# Reading a minibinder's interface with Immunity MXAN-0049

An arginine on a strand near the end of the target chain brings a positive charge to a binding site made largely of loops. The target is the bacterial Immunity MXAN-0049 protein domain-containing protein, and its partner here is a 70-residue minibinder. All structures and changes in binding below are a computational model's predictions, not experimental observations.

Target sequence: MYYSLDYKLDYDALGFQMVALGPTPAPEVAWTMGIRYPKPLAEPIECHLDPRSGPVMPDWIAGLTLFSQRFVDVLKSAGVRNMDIYDAVVIDRERDKRYTNYKAVNIIGRVSCADLERSEYVPDYEAPLMEFEKLVIDEGRTMGVPLFRLAESVGFILVSEQVKQAIEAAGLMGVRVVSLEDPSAY

Starting binder: MIYLRPDGTVVIEGKVYEPEEIERTKEPDRTIFTITLEDRVLVAYVPNALAPRPLLLLGLRGVELRRREN

Each variant makes a pair of substitutions in the best design so far, which changes only when a variant is predicted to improve on it.

## Around target R176 and T32

Binder E13 rests against target R176, and binder R40 against target Y11. Which binds more strongly, the E13H and R40Y variant or the starting design?

Neither; they are predicted to be about equivalent, so the start is kept. H13 stays against R176 and hydrogen-bonds to it, while Y40 has no lasting contact. Either the Y11 contact matters little or the substitutions offset each other.

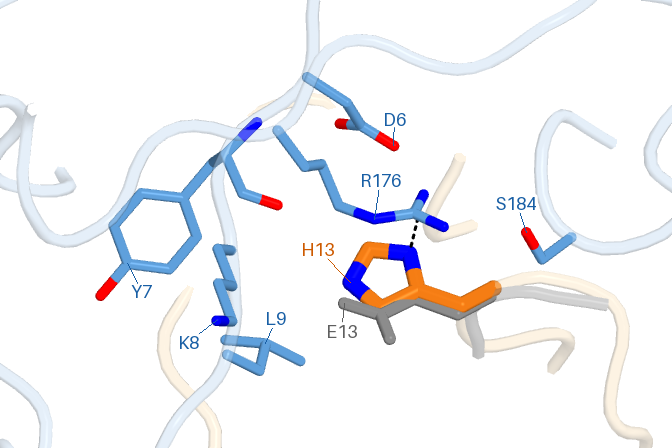
E13H near target R176 and S184, with the old side chain gray, the new one orange and target residues blue. Each close-up shows one of several predicted models, with close polar atoms joined by dashes; the text goes by what most predictions agree on, which may be fewer bonds.

Binder L56 has no lasting target contact, and strand residue R61 only grazes target W31, G63, L64 and T65. Do L56I and R61L give the target a stronger partner?

Yes, the model predicts so, and both are carried forward. I56 still has no regular partner, but L61 meets target T32 and forms backbone hydrogen bonds with G63 and L64. Binder G14 also gains a backbone bond to target Y186. An uncharged leucine may let the strand settle closer, though its effect is not separated from that of I56.

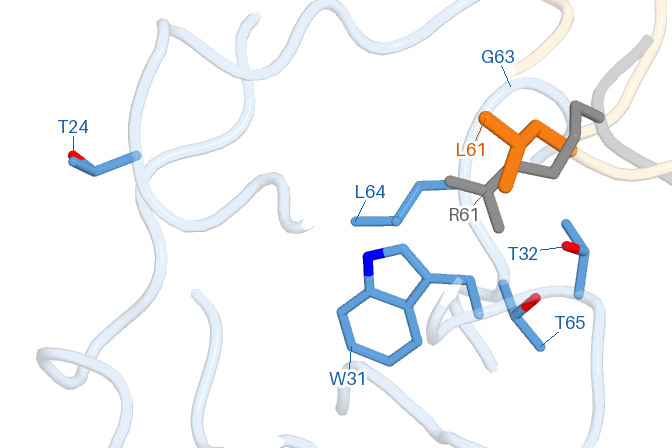
R61L beside target W31, T32, G63 and L64.

## The charged strand and the contact loops

Binder E64 forms a salt bridge with target R52, and binder R66 with target D50, though each also lies near the like-charged member of that pair. Would E64L with R66E make a stronger or weaker binder?

Far weaker, by prediction. The model cannot place this variant reliably, so its contacts are unknown. Leucine removes one charge and glutamate reverses the other, plausibly undoing both salt bridges.

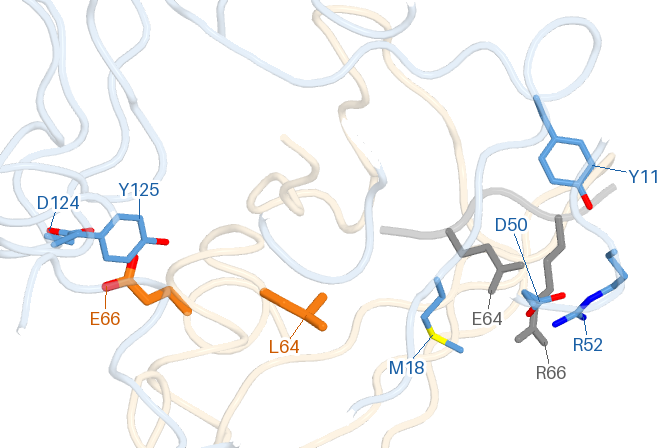
E64L and R66E laid onto the earlier design's pose, near target D50 and R52.

Binder E13 now forms a salt bridge with target R176 and touches S184, while binder L55 lies against target Y125 and E131. How does E13N with L55Y rank against the best design so far?

They look equivalent in the model, and the variant is set aside. N13 keeps S184 but loses R176, and Y55 adds target L129 to leucine's contacts. The larger ring may compensate for the lost salt bridge.

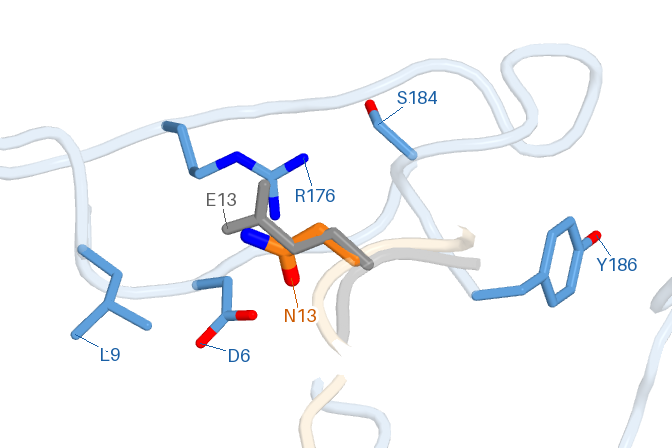
E13N beside target R176 and S184.

Binder G59, in a loop, just reaches target Y7, while binder R66 forms a salt bridge with target D50 and rests against the like-charged R52. Do G59F and R66Q give the target a stronger partner?

No, the predicted partner is far weaker, and the model cannot say with confidence where it sits. Phenylalanine may crowd a loop position suited to glycine, and glutamine lacks the charge to pair with D50. The variant does not separate these two possible costs.

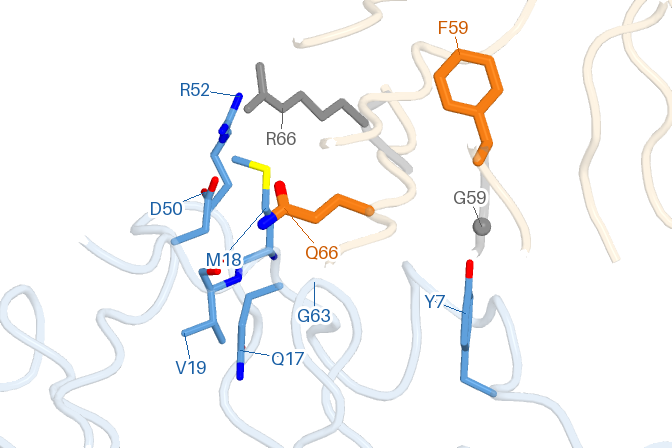
R66Q and G59F laid onto the earlier design's pose, near target Y7, D50 and R52.

Return to binder E13 at target R176 and S184, and binder L55 at target Y125 and E131. Would you call the result of E13S with L55Y a stronger or weaker binder?

A weaker one is predicted. S13 keeps only S184, and Y55 stays on Y125 and E131 without reaching target L129. Only position 13 distinguishes this variant from the E13N and L55Y one, so serine appears less suitable than asparagine alongside Y55. Both variants lose binder G14's backbone bond, which therefore cannot explain the difference.

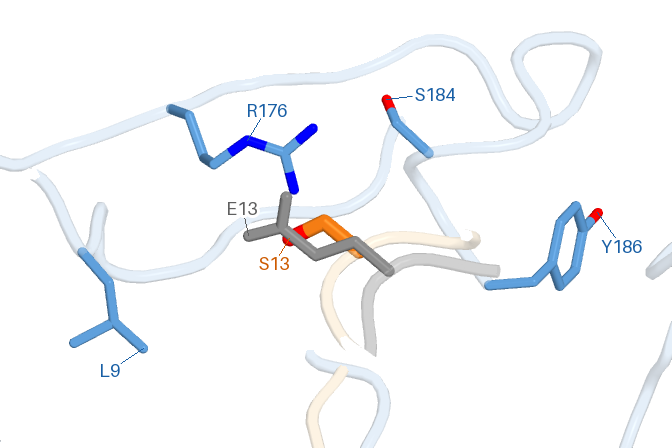
E13S beside target L9, R176 and S184.

Binder L55 touches target Y125 and E131, and binder L60, also in a loop, sits against target T32 and V154. Would L55F with L60Y strengthen or weaken binding?

The model expects it to weaken. F55 keeps leucine's partners, but Y60 trades V154 for target M33, and binder L61 loses T32. Tyrosine may be too bulky for the place leucine occupies, although F55 could share the blame.

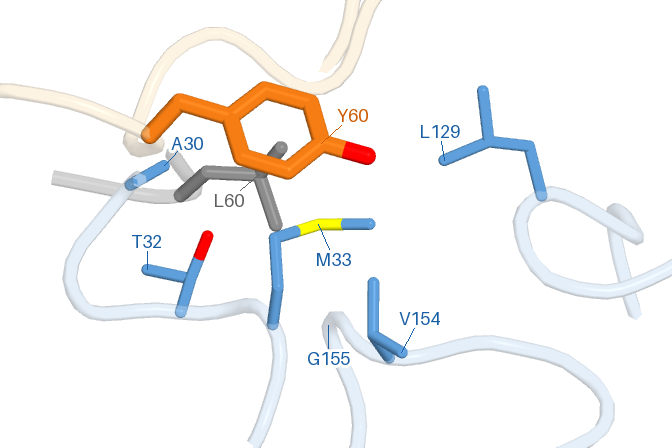
L60Y among target T32, M33 and V154.

## Loops facing the target's two ends

Binder E13 pairs with target R176 and touches S184, while binder D29 sits near the like charge of target E28. Which binds more strongly, the E13Y and D29E variant or the best design so far?

The variant is predicted to be stronger, and both substitutions are carried forward. Y13 gives up the salt bridge but lies against target L9, R176 and S184 and hydrogen-bonds to the backbone of Y7 and L9. E29 brushes target T24, and binder L65 gains target F16. The ring's broader contact, relief of repulsion near E28, or both could account for the gain.

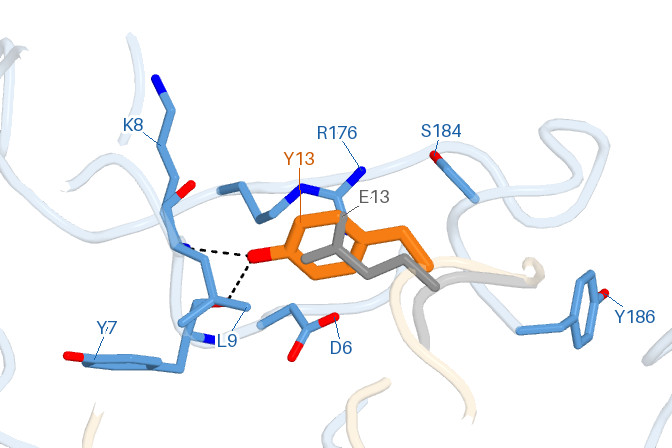
E13Y among target Y7, L9, R176 and S184.

Binder G14 lightly touches target P183, S184 and Y186, and binder L61 rests on target T32. Do G14Y and L61K make a stronger partner?

No, a far weaker one in the prediction, with no dependable bound structure. A ring may not fit where glycine approaches the target's last residues, and lysine returns a positive charge to position 61, where the start has arginine. Either could be responsible.

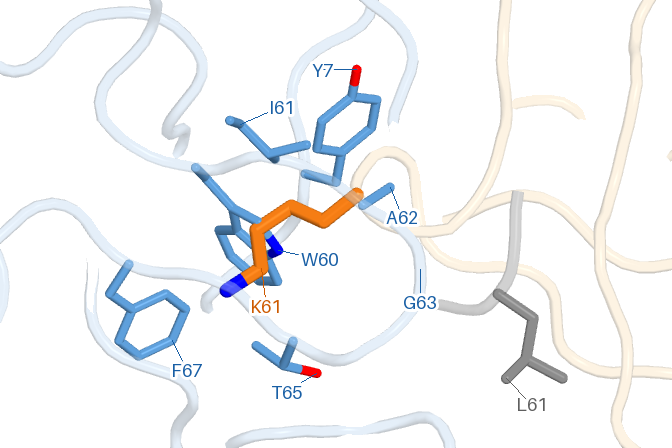
L61K laid onto the earlier design's pose, near target A62, G63 and T65.

Binder P47 leans on target E28, and binder G59 skims target Y7 and A62. Is the result of P47K with G59F a stronger or weaker binder?

Much weaker, as computed. The binder shifts, K47 meets target T24, F59 finds no steady partner, and binder P54 loses target Y125. Replacing proline and glycine changes which backbone shapes are accessible, so distorted loops are a reasonable suspicion.

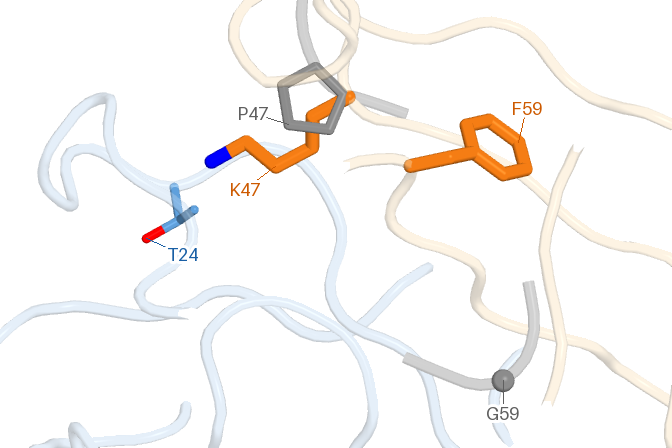
P47K and G59F with target T24, the old binder laid onto the new pose.

Binder Y13 bonds to the backbone of target Y7 and L9 and touches R176 and S184, while binder V63 contacts target M18. How does Y13E with V63E compare with the best design so far?

The best design so far is predicted to bind far more strongly, and the variant's placement is uncertain. Position 13 loses its ring, and position 63 puts a charge where valine meets a nonpolar side chain. The latter could be costly, but this pair alone cannot show it.

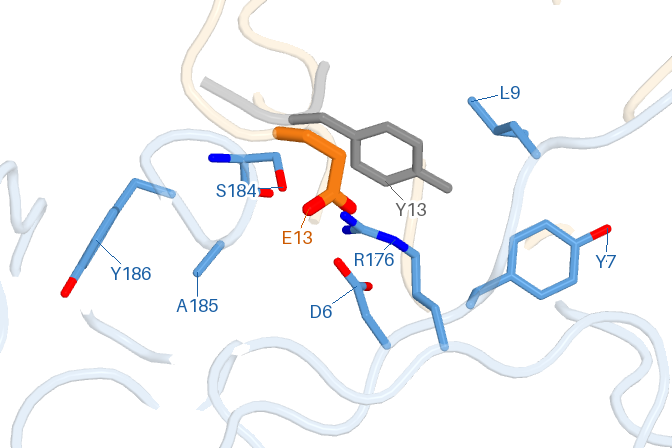
Y13E laid onto the earlier design's pose, near target L9, R176 and S184.

With binder Y13 spanning target Y7, L9, R176 and S184, and binder R53 against target L129, would Y13Q and R53D give the target a stronger partner?

No, predicted binding is weaker. Q13 touches L9 and S184 but loses R176 and the backbone bonds, while D53 still meets L129. Binder M1, P54 and L57 also lose contacts. Glutamine offers neither a ring nor a negative charge to R176, which may matter, as may the charge reversal at 53.

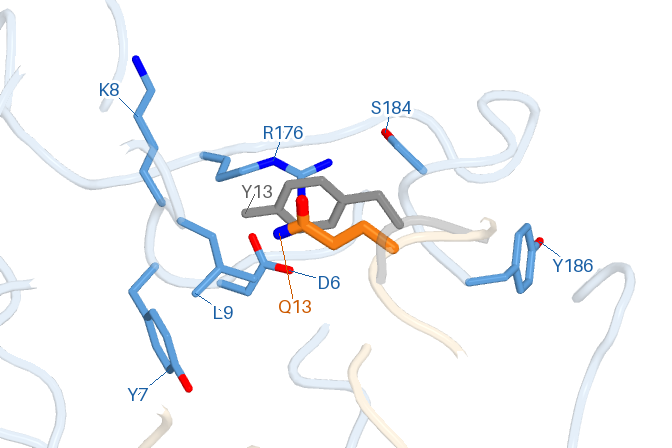
Y13Q beside target L9, R176 and S184.

Binder Y13 has those same contacts, whereas loop residue P52 has no steady target partner. Would Y13E with P52D be stronger or weaker?

Stronger, the model predicts, and both are carried forward. E13 restores the salt bridge to target R176 and touches S184. D52 makes no lasting contact, so its role is unexplained. Elsewhere, binder E29 hydrogen-bonds to the backbone of target T24, binder Y45 meets target V19, and binder M1 reaches target Y186. Since Y13E is acceptable here, V63E becomes the likelier cause of the earlier large loss.

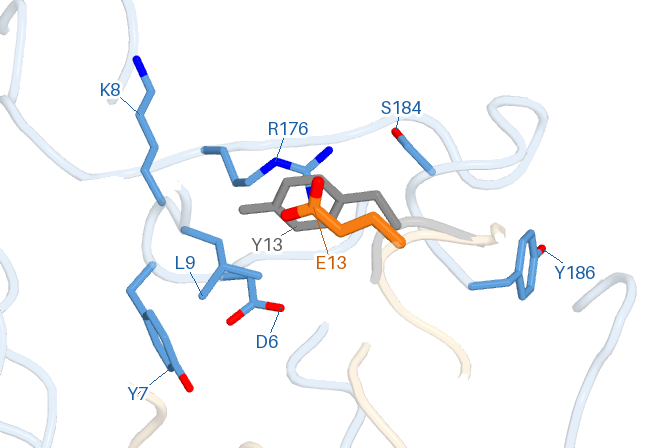
Y13E among target Y7, L9, R176 and S184.

Binder G14 shares a backbone hydrogen bond with target Y186, and binder L50 grazes target V29, T32, M33 and L129. Which binds more strongly, the G14D and L50V variant or the best design so far?

The best design so far, by a wide predicted margin; the model finds no reliable arrangement for the variant. As with G14Y, a side chain may obstruct the close backbone approach, though the shorter valine at 50 could also contribute.

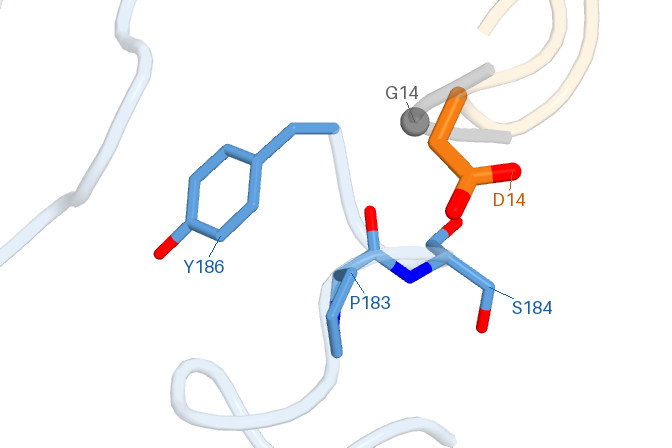
G14D beside target P183, S184 and Y186.

## The binder's termini and the target's F156 loop

Binder M1 lies against target G155, F156 and Y186, and binder R66 touches target R52 despite their like charges. Do M1R and R66L yield a stronger partner?

No, a much weaker one is expected. R1 keeps F156 and Y186 and hydrogen-bonds to target S4 and the backbone of G155 and A185, while L66 only brushes target L9, Q17 and M18. The binder shifts, and its G14 and E29 lose their hydrogen bonds. The new polar contacts apparently do not repay that displacement.

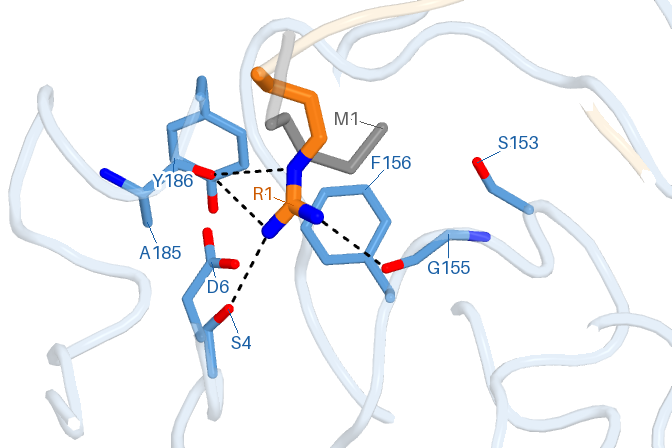
M1R among target S4, G155, F156, A185 and Y186.

Starting again with M1 on target G155, F156 and Y186, and R66 on target R52, would M1E with R66Y bind more strongly or more weakly?

Far more weakly, according to the model, which gives no trustworthy complex. Glutamate may suit the aromatic surface poorly, and tyrosine may be unable to stand in for a flexible, charged arginine.

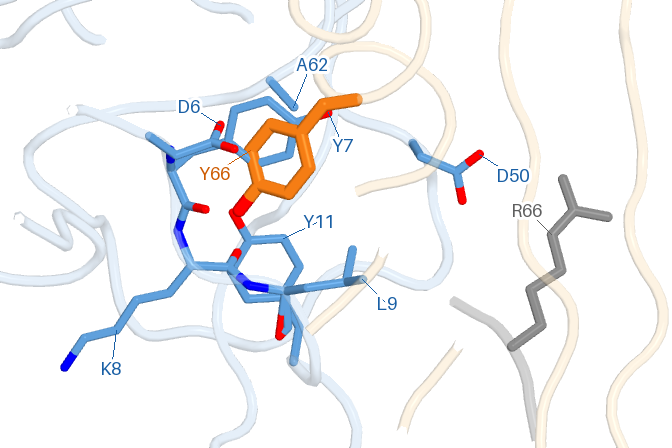
R66Y laid onto the earlier design's pose, near target L9, Y11 and D50.

Binder M1 covers that same aromatic patch, and binder L57 nestles against target L129 and V154. Where does M1R with L57K rank against the best design so far?

Far below it in predicted binding, with no settled placement. Both substitutions put positive charges where nonpolar side chains meet nonpolar surface, and the cost of stripping water from those charges is a likely reason.

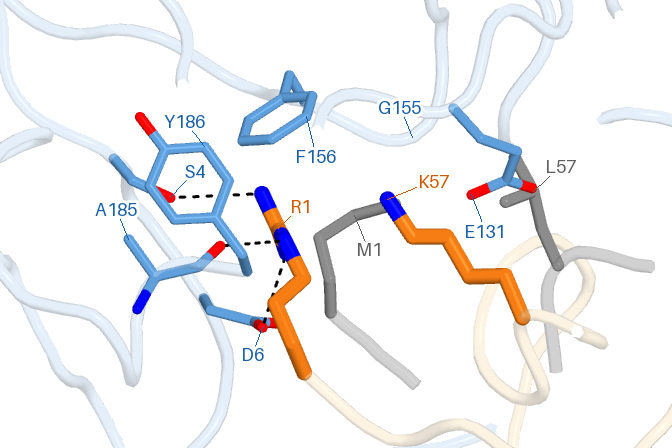
M1R and L57K with target E131, G155, F156 and Y186.

## The whole interface

The best design overall is the Y13E and P52D variant, predicted to bind far better than the start, with a confidently modelled interface. Its net substitutions are D29E, P52D, L56I and R61L.

Final binder: MIYLRPDGTVVIEGKVYEPEEIERTKEPERTIFTITLEDRVLVAYVPNALADRPLILLGLLGVELRRREN

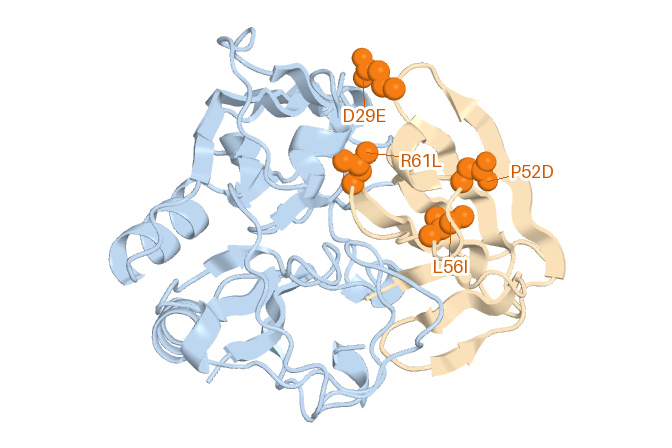
The final complex, with the target pale blue, the binder pale orange and side chains that differ from the start as orange spheres.

Because the substitutions come in pairs, preferences at single positions remain inferences. The predictions favor nonpolar binder side chains on the target's nonpolar surfaces: methionine at 1 against F156 and Y186, leucines at 57, 60 and 61 across L129, V154 and T32, and valine at 63 by L9. At binder position 55, rings show no advantage over leucine.

Facing target R176, they favor glutamate or tyrosine at binder position 13, depending on the accompanying residues. They also favor keeping binder E64 and R66 near target D50 and R52, although the final contacts do not explain why. Binder E29 and D52 each accompany a predicted gain.

The predictions argue against adding side chains at binder G14 or G59, replacing R66, placing a tyrosine at 60, or introducing charge at 1, 57, 61 or 63.